# Editing a nanobody against a Hymenobacter barstar family protein

The target is a barstar family protein from Hymenobacter, possibly a single domain of it. The site is mostly helical, combining aromatic and aliphatic side chains, an acidic patch and adjoining loops.

Target sequence: MVVVIDARQITDHVSFHTVFAQAFGFPEFYGKNMEAWIDCMSYLDQSTARMTTVHCEAGSAVTLRLDYAADFLERLPMIFQDLIECSAFVNWRRAVNNMPGILILAYHN

Starting nanobody (VHH): QVQLVESGGGLVQAGGSLRLSCAASRRILRYVPMAWFRQAPGKEREFVAKIESGDGRTTYGDSVKGRFTISRDNAEYLVYLQMDSLKPEDTAVYYCAADVSIKIGGRREPKYYWGQGTQVTVSS

Computed backbone of the complex, before any changes:
């Protein structure tokens, strides 16, 4: 499964969270911080967790395709770094709990 | 790699004070609750203190309430344990731990990611 993010829509921390909440269907009570983002993204293969409306099958992964990734990195290097590190943390915490990785980042310009 | 490294342990007289530090090799401390546990020889690992990632709320084991204080510095990726009014029964290896619990099948399974530990010895 591939979810496409047009990174030109991301201009600050607020728009980062809005774009991801819309693309993955985060709940209305979404806290709009990276801790909440990690919680939402950790359960994409568990539809019963009710953290997103976009799901993958158990044992599968979601490819997060970032369009205009070079522009994103140039404009917002700290937000881009947060995305990389939190994606890695999602997969790492799953691994320490004997769960398969769930996020694959792909960069597209 | 994620690593938690404790420091600040040592020998101290009863009634004294000691400050433990826990350094993370990555920004992991920002996203998860952090805790201190301790283990005396021949005993099970005992909860000491916990600090939440979001609001910074703290909780303490009954044996240390009022004497120990947990705090964190997210800018330096550090967690501290200030230990005052130390007693011989506080002698133990102290472990920093990250709460990496996650839901599996709708249930949150308890899981800690452990540091290496630092020895604290309180003499009479």
């Amino acid at each position: 499964m591939v979810v496409v993010i047009d990174a030109r829509q991301i201009t600050d921390h607020v728009s980062f969270h809005t774009v991801f909440a819309q693309a993955f269907g985060f709940p209305e009570f979404y806290g709009k911080n990276m801790e909440a983002w990690i919680d939402c993204m950790s359960y994409l293969d568990q539809s019963t967790a009710r953290m997103t409306t976009v799901h993958c099958e158990a044992g599968s992964a979601v490819t997060l395709r970032l369009d205009y990734a070079a522009d994103f990195l140039e404009r917002l290097p700290m937000i881009f770094q947060d995305l990389i590190e939190c994606s890695a943390f999602v997969n790492w915490r799953r691994a320490v709990n004997n769960m398969p990785g769930i996020l694959i980042l792909a960069y597209h310009n | 790699q994620v690593q938690l490294v404790e420091s600040g342990g040592g020998l101290v007289q009863a009634g004294g004070s000691l400050r433990l530090s826990c350094a993370a090799s990555r920004r992991i401390l920002r996203y998860v609750p952090m805790a201190w546990f301790r283990q005396a020889p021949g005993k099970e690992r005992e909860f000491v203190a916990k600090i939440e990632s979001g609001d910074g709320r703290t909780t303490y084991g009954d044996s240390v309430k009022g004497r120990f204080t947990i705090s964190r510095d997210n800018a330096e990726y550090l967690v501290y344990l200030q230990m005052d009014s130390l007693k011989p029964e506080d002698t133990a290896v102290y472990y920093c731990a990250a709460d990496v619990s996650i839901k599996i099948g709708g249930r949150r399974e308890p899981k800690y990611y452990w540091g290496q530990g630092t020895q604290v010895t309180v003499s009479s």

All structures and binding effects described here come from prediction, not measurement. Numbering is sequential along each chain and follows no antibody scheme.

## Variant 1: V100I+K103P

In the starting binder, Val100 rests against target Trp92, Arg93 and Val96, while the Lys103 backbone hydrogen-bonds to target Tyr43 and Gln46. The CDR3 edits V100I+K103P are predicted to weaken binding. Isoleucine keeps valine's contacts, but proline loses the Gln46 bond and lysine's packing against Tyr43, a plausible cost.

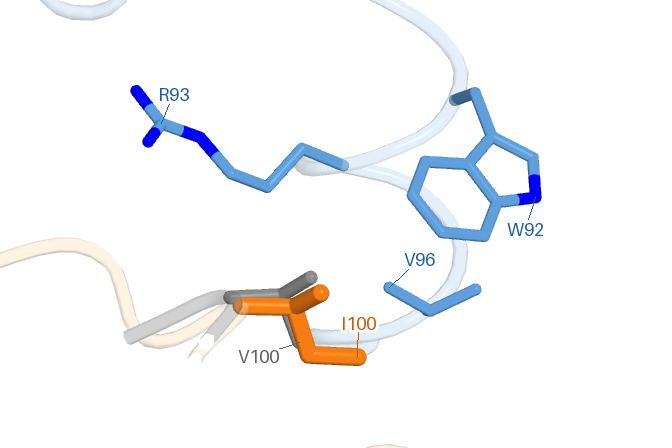
V100I beside target Trp92, Arg93 and Val96, with the old side chain gray, the new one orange and target residues blue. In every panel, a dashed line is a polar contact in that particular model; a bond that most other predictions lack is treated as absent in the text.

## Variant 2: R27K+Y31K

In CDR1, Arg27 forms salt bridges with target Asp82 and Glu85, and Tyr31 covers target Met34, Ile38 and Cys86. What R27K+Y31K does to predicted binding is weaken it. Both bridges disappear, as does the hydrogen bond from binder Ser53 to target Glu35. Lys31 reaches Glu35 but leaves Met34 and Ile38, probably sacrificing hydrophobic burial.

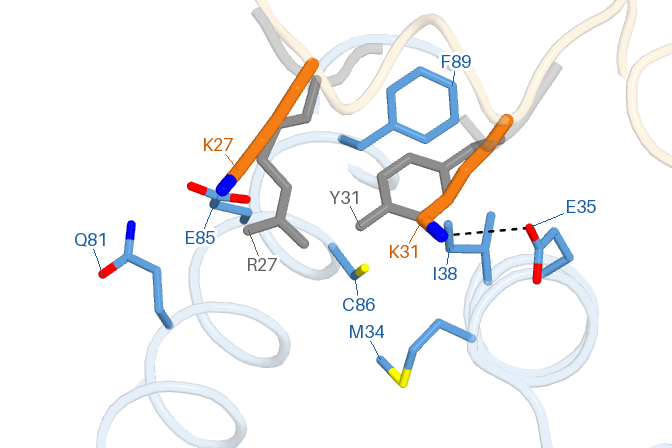
R27K+Y31K near target Met34, Glu35, Ile38 and Glu85.

## Variant 3: R27K+Y31G

Lysine again replaces the salt-bridging Arg27, while glycine replaces Tyr31 over the target's hydrophobic patch. When R27K+Y31G is introduced, modelled binding is greatly weakened. Lys27 retains a bridge to target Asp82, but Gly31 only grazes target Glu35. Comparison with variant 2 suggests that side-chain bulk at position 31 matters.

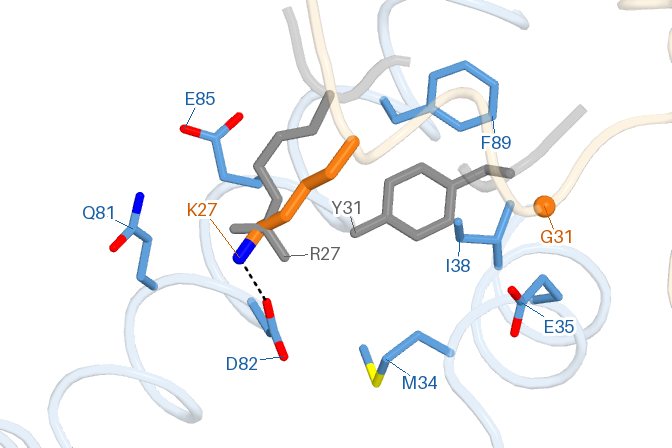
R27K+Y31G near target Met34, Ile38, Asp82 and Glu85.

## Variant 4: S53I+I102M

Ser53 in CDR2 hydrogen-bonds to target Glu35, and Ile102 in CDR3 contacts target Tyr43, Asn97 and Met99. With S53I+I102M, predicted binding comes out stronger than for the running best. Ile53 loses the hydrogen bond, but the longer, flexible Met102 also reaches target Arg93 and Arg94, which may outweigh that loss. Both edits are carried forward.

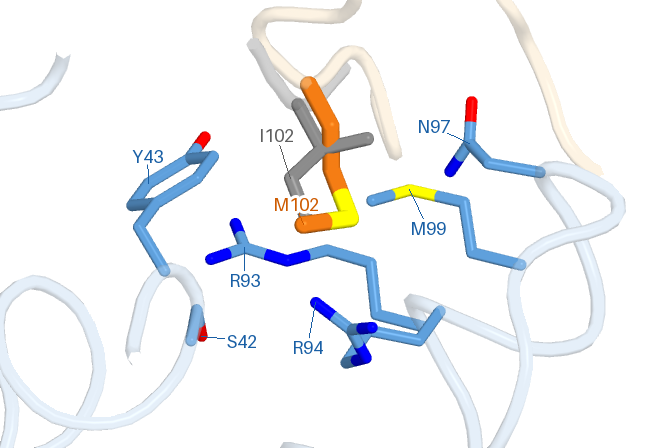
I102M among target Tyr43, Arg93, Arg94, Asn97 and Met99.

## Variant 5: Y31L+Y113L

Binder Tyr31 now touches target Met34, Glu35, Ile38 and Cys86, while Tyr113 in CDR3 lies against target Trp92 and Val96. With the running best as the baseline, Y31L+Y113L lowers computed affinity. Leu31 keeps only Ile38 and Leu113 only Trp92, suggesting that leucine cannot span these surfaces as a ring does.

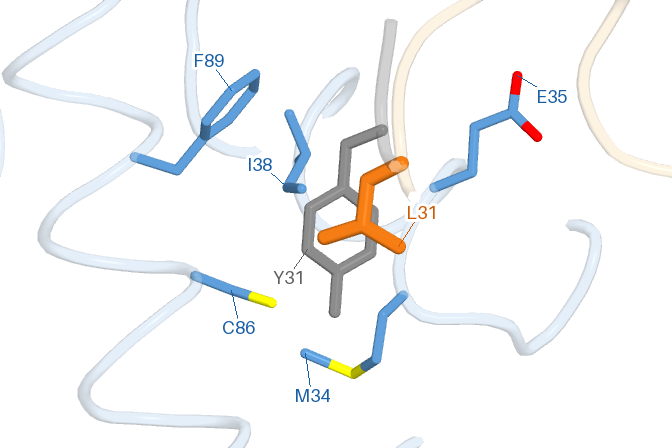
Y31L near target Met34, Glu35, Ile38 and Cys86.

## Variant 6: I28L+Y113W

Ile28 in CDR1 touches target Phe89, and binder Tyr113 spans target Trp92 and Val96. With I28L+Y113W included, the binder is expected to track the running best closely. Leu28 adds a Trp92 contact and Trp113 preserves tyrosine's partners, so these conservative changes appear tolerated. Neither is carried forward.

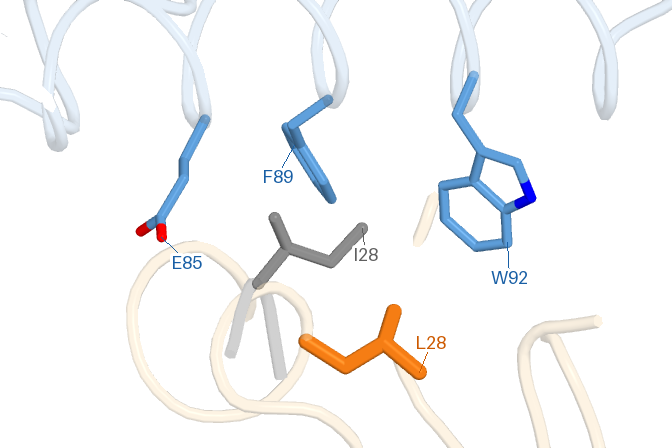
I28L beside target Glu85, Phe89 and Trp92.

## Variant 7: V100H+G105L

Binder Val100 sits against a target helix, its backbone bonded to Asn97 there, while Gly105 skims target Gln46. The CDR3 edits V100H+G105L are predicted to weaken binding sharply. The complex cannot be placed reliably, so no contacts are available to explain the result.

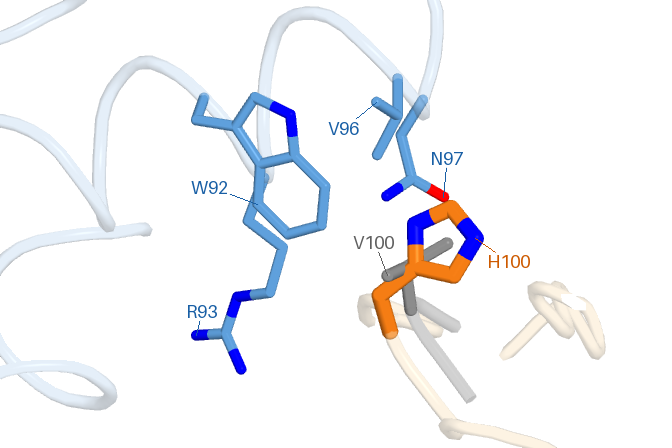
V100H with target Trp92, Arg93, Val96 and Asn97.

## Variant 8: V100P+I104L

Binder Val100 contacts target Trp92, Arg93 and Val96, and Ile104 in CDR3 meets target Met99. What V100P+I104L does to modelled binding is weaken it severely. Pro100 loses Arg93, Leu104 trades Met99 for target Tyr43, and binder Lys103 stops packing there. Proline's rigid ring may distort the loop, although the two effects cannot be separated.

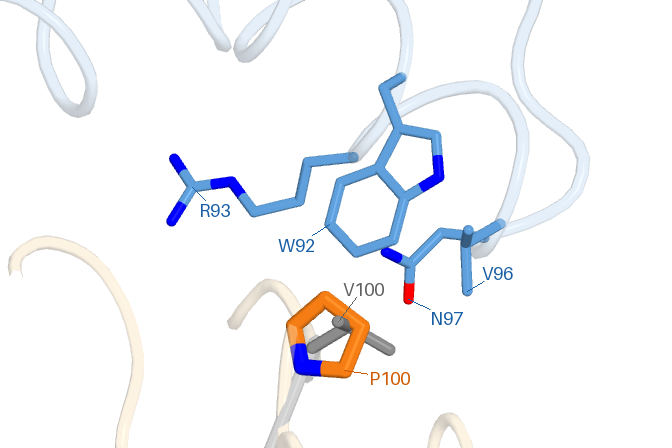
V100P with target Trp92, Arg93, Val96 and Asn97.

## Variant 9: V32W+V100I

Val32 in CDR1 touches target Phe89, and binder Val100 lies by target Trp92, Arg93 and Val96. When V32W+V100I is introduced into the running best, predicted binding is weakened. Ile100 keeps the same partners, while Trp32 adds target Glu35, Ile38 and Arg93. Binder Tyr31 cedes target Ile38 and Cys86 to binder Ile28, suggesting that the bulky indole rearranges CDR1.

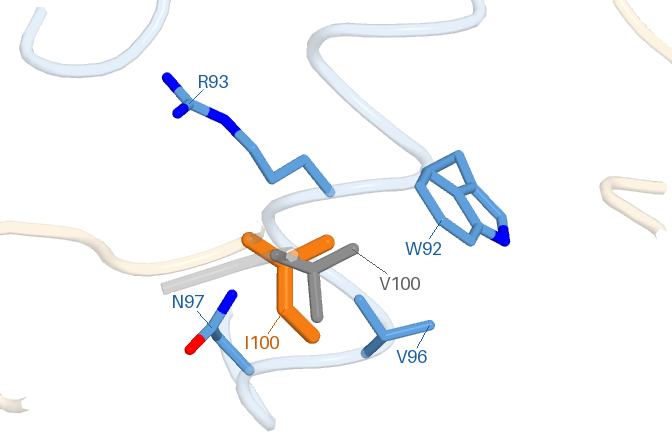
V100I with target Trp92, Arg93, Val96 and Asn97.

## Variant 10: V100I+K103P

This pair recurs on the Met102 background, where Val100 holds its helical site and Lys103 both touches and hydrogen-bonds to target Tyr43. With V100I+K103P, computed binding comes out weaker. Pro103 hardly reaches Tyr43, and new contacts from binder Ile104 and Lys111 apparently do not compensate. Proline's missing amide hydrogen could matter, but every variant containing V100I also fares worse.

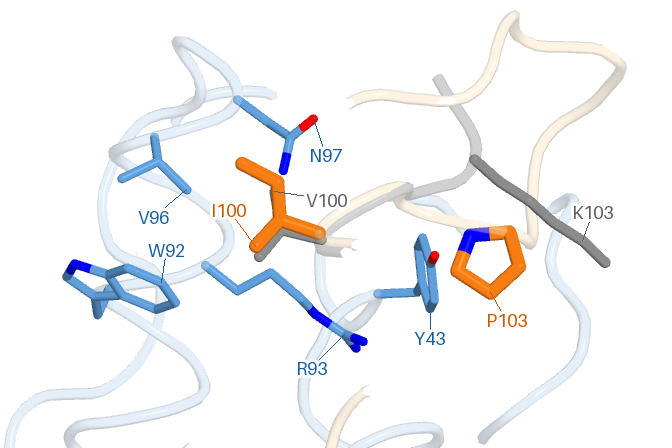
V100I+K103P near target Tyr43, Trp92, Arg93 and Val96.

## Variant 11: Y31M+M102I

Binder Tyr31 covers the patch around target Ile38, and Met102 extends to target Arg93 and Arg94. Relative to the running best, Y31M+M102I lowers predicted affinity. Met31 keeps tyrosine's partners, whereas Ile102 loses both arginines. This mirrors variant 4 and supports, without isolating, a benefit from methionine's reach at 102.

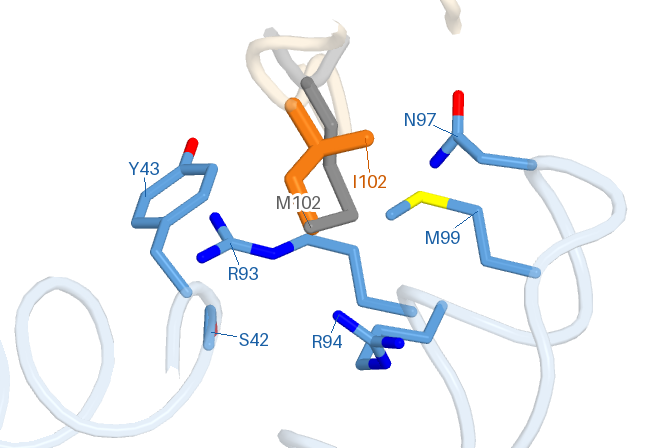
M102I among target Tyr43, Arg93, Arg94, Asn97 and Met99.

## Variant 12: I28T+K103Y

Binder Ile28 contacts target Phe89, and Lys103 engages target Tyr43. As long as I28T+K103Y is included, the binder is expected to outbind the running best. Thr28 adds target Glu85, and Tyr103 preserves both packing and the backbone bond to Tyr43. A small polar residue may suit the acidic edge, and a ring may pack better against Tyr43. Both edits are retained.

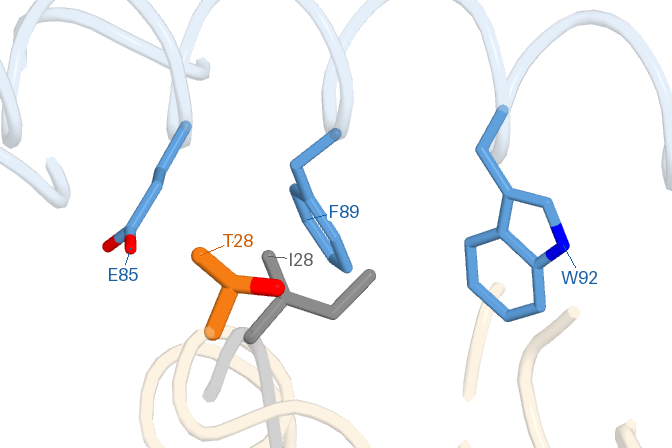
I28T beside target Glu85, Phe89 and Trp92.

## Variant 13: V32L+I104R

Binder Val32 touches target Phe89, while Ile104 now only brushes target Gln46, Asn97 and Met99. The CDR1 and CDR3 edits V32L+I104R are predicted to strengthen binding. Leu32 spans target Phe89 and Trp92, and Arg104 lies against Met99 while hydrogen-bonding to the Asn97 backbone. Either gain could contribute, and both edits are carried forward.

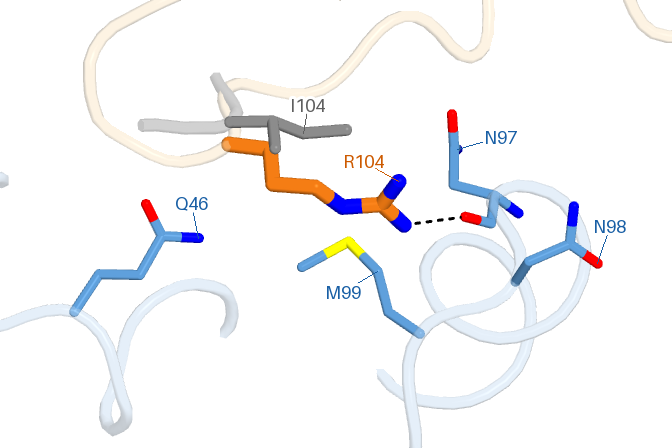
I104R near target Gln46, Asn97, Asn98 and Met99.

## Variant 14: T28E+S101A

Binder Thr28 contacts target Glu85 and Phe89, and Ser101 in CDR3 grazes target Arg93. What T28E+S101A does to computed binding is weaken it. Ala101 remains peripheral, while Glu28 brings a negative charge close to Glu85, making repulsion the likely cause.

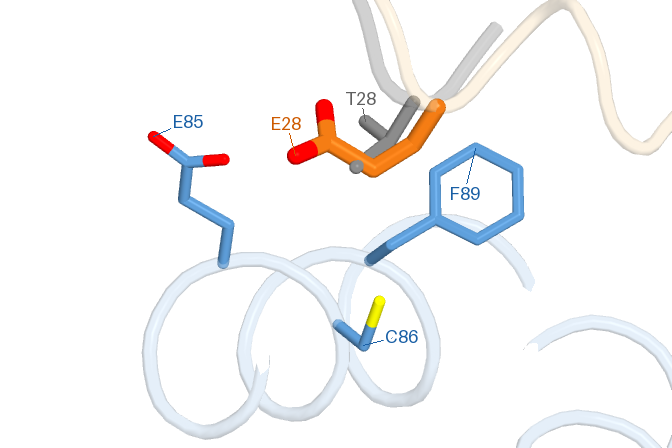
T28E beside target Glu85, Cys86 and Phe89.

## Variant 15: R104L+Y113V

Binder Arg104 bonds to the target Asn97 backbone, and Tyr113 covers target Trp92 and Val96. When R104L+Y113V is introduced, modelled binding is weakened. Leu104 still touches target Met99 but cannot supply the hydrogen bond, and the shorter Val113 loses Val96. Both losses plausibly matter.

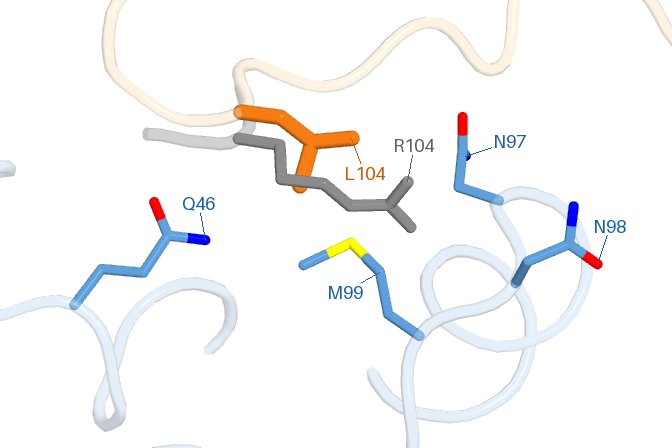
R104L near target Gln46, Asn97, Asn98 and Met99.

## Variant 16: L32F+R104N

Binder Leu32 meets target Phe89 and Trp92, while Arg104 engages target Asn97 and Met99. With L32F+R104N, predicted binding comes out weaker than for the running best. Phe32 gains target Arg93 as binder Val100 loses it. Asn104 gives up both of arginine's contacts, probably because it is too short.

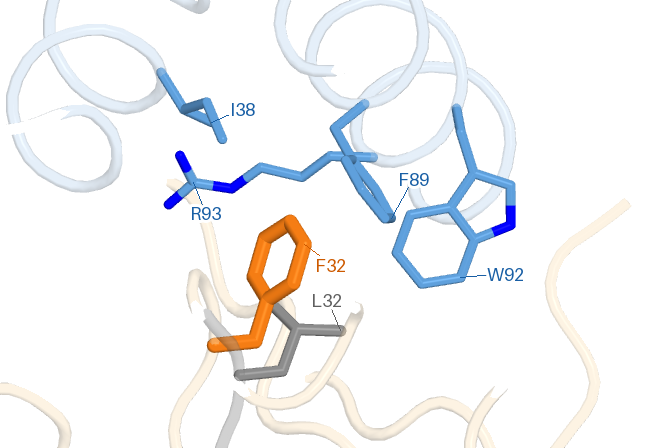
L32F among target Ile38, Phe89, Trp92 and Arg93.

## Variant 17: L32Y+R104P

The edits again replace Leu32, against target Phe89 and Trp92, and Arg104, against target Asn97 and Met99. With the running best as the baseline, L32Y+R104P greatly lowers computed affinity. Tyr32 hydrogen-bonds to target Arg93 but leaves Trp92, and Pro104 makes only glancing contacts. Binder Tyr31, Val100 and Tyr103 also lose interactions, suggesting that both loops are disturbed.

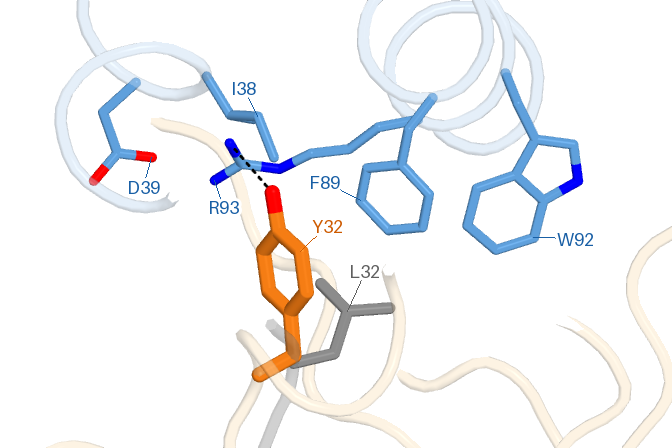
L32Y among target Ile38, Phe89, Trp92 and Arg93.

## Final design: I28T+V32L+S53I+I102M+K103Y+I104R

The overall best is variant 13, which includes the edits from variants 4 and 12. It is predicted to bind far better than the starting design, with a confidently modelled interface.

Final sequence: QVQLVESGGGLVQAGGSLRLSCAASRRTLRYLPMAWFRQAPGKEREFVAKIEIGDGRTTYGDSVKGRFTISRDNAEYLVYLQMDSLKPEDTAVYYCAADVSMYRGGRREPKYYWGQGTQVTVSS

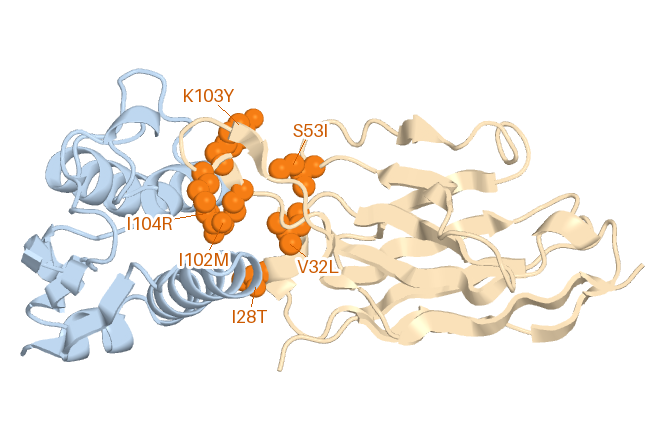
The final complex, with the target pale blue, the binder pale orange and side chains that differ from the start as orange spheres.

Because all edits come in pairs, preferences at single positions are inferences. In CDR1, the predictions favor Arg27 facing target Asp82 and Glu85, a small neutral Thr28 beside that acidic patch, and a broad Tyr31 over target Met34, Ile38 and Cys86. A medium aliphatic Leu32 suits target Phe89 and Trp92.

In CDR3, they favor compact Val100 against the target helix, flexible Met102 reaching target Arg93 and Arg94, and Tyr103 against target Tyr43. They also favor a long hydrogen-bond donor, Arg104, for the target Asn97 backbone, and an aromatic residue at 113 spanning target Trp92 and Val96.

The predictions disfavor an acidic residue at binder position 28, smaller side chains at 31 or 113, aromatic bulk at 32, the tested replacements for Val100, and proline at 100, 103 or 104.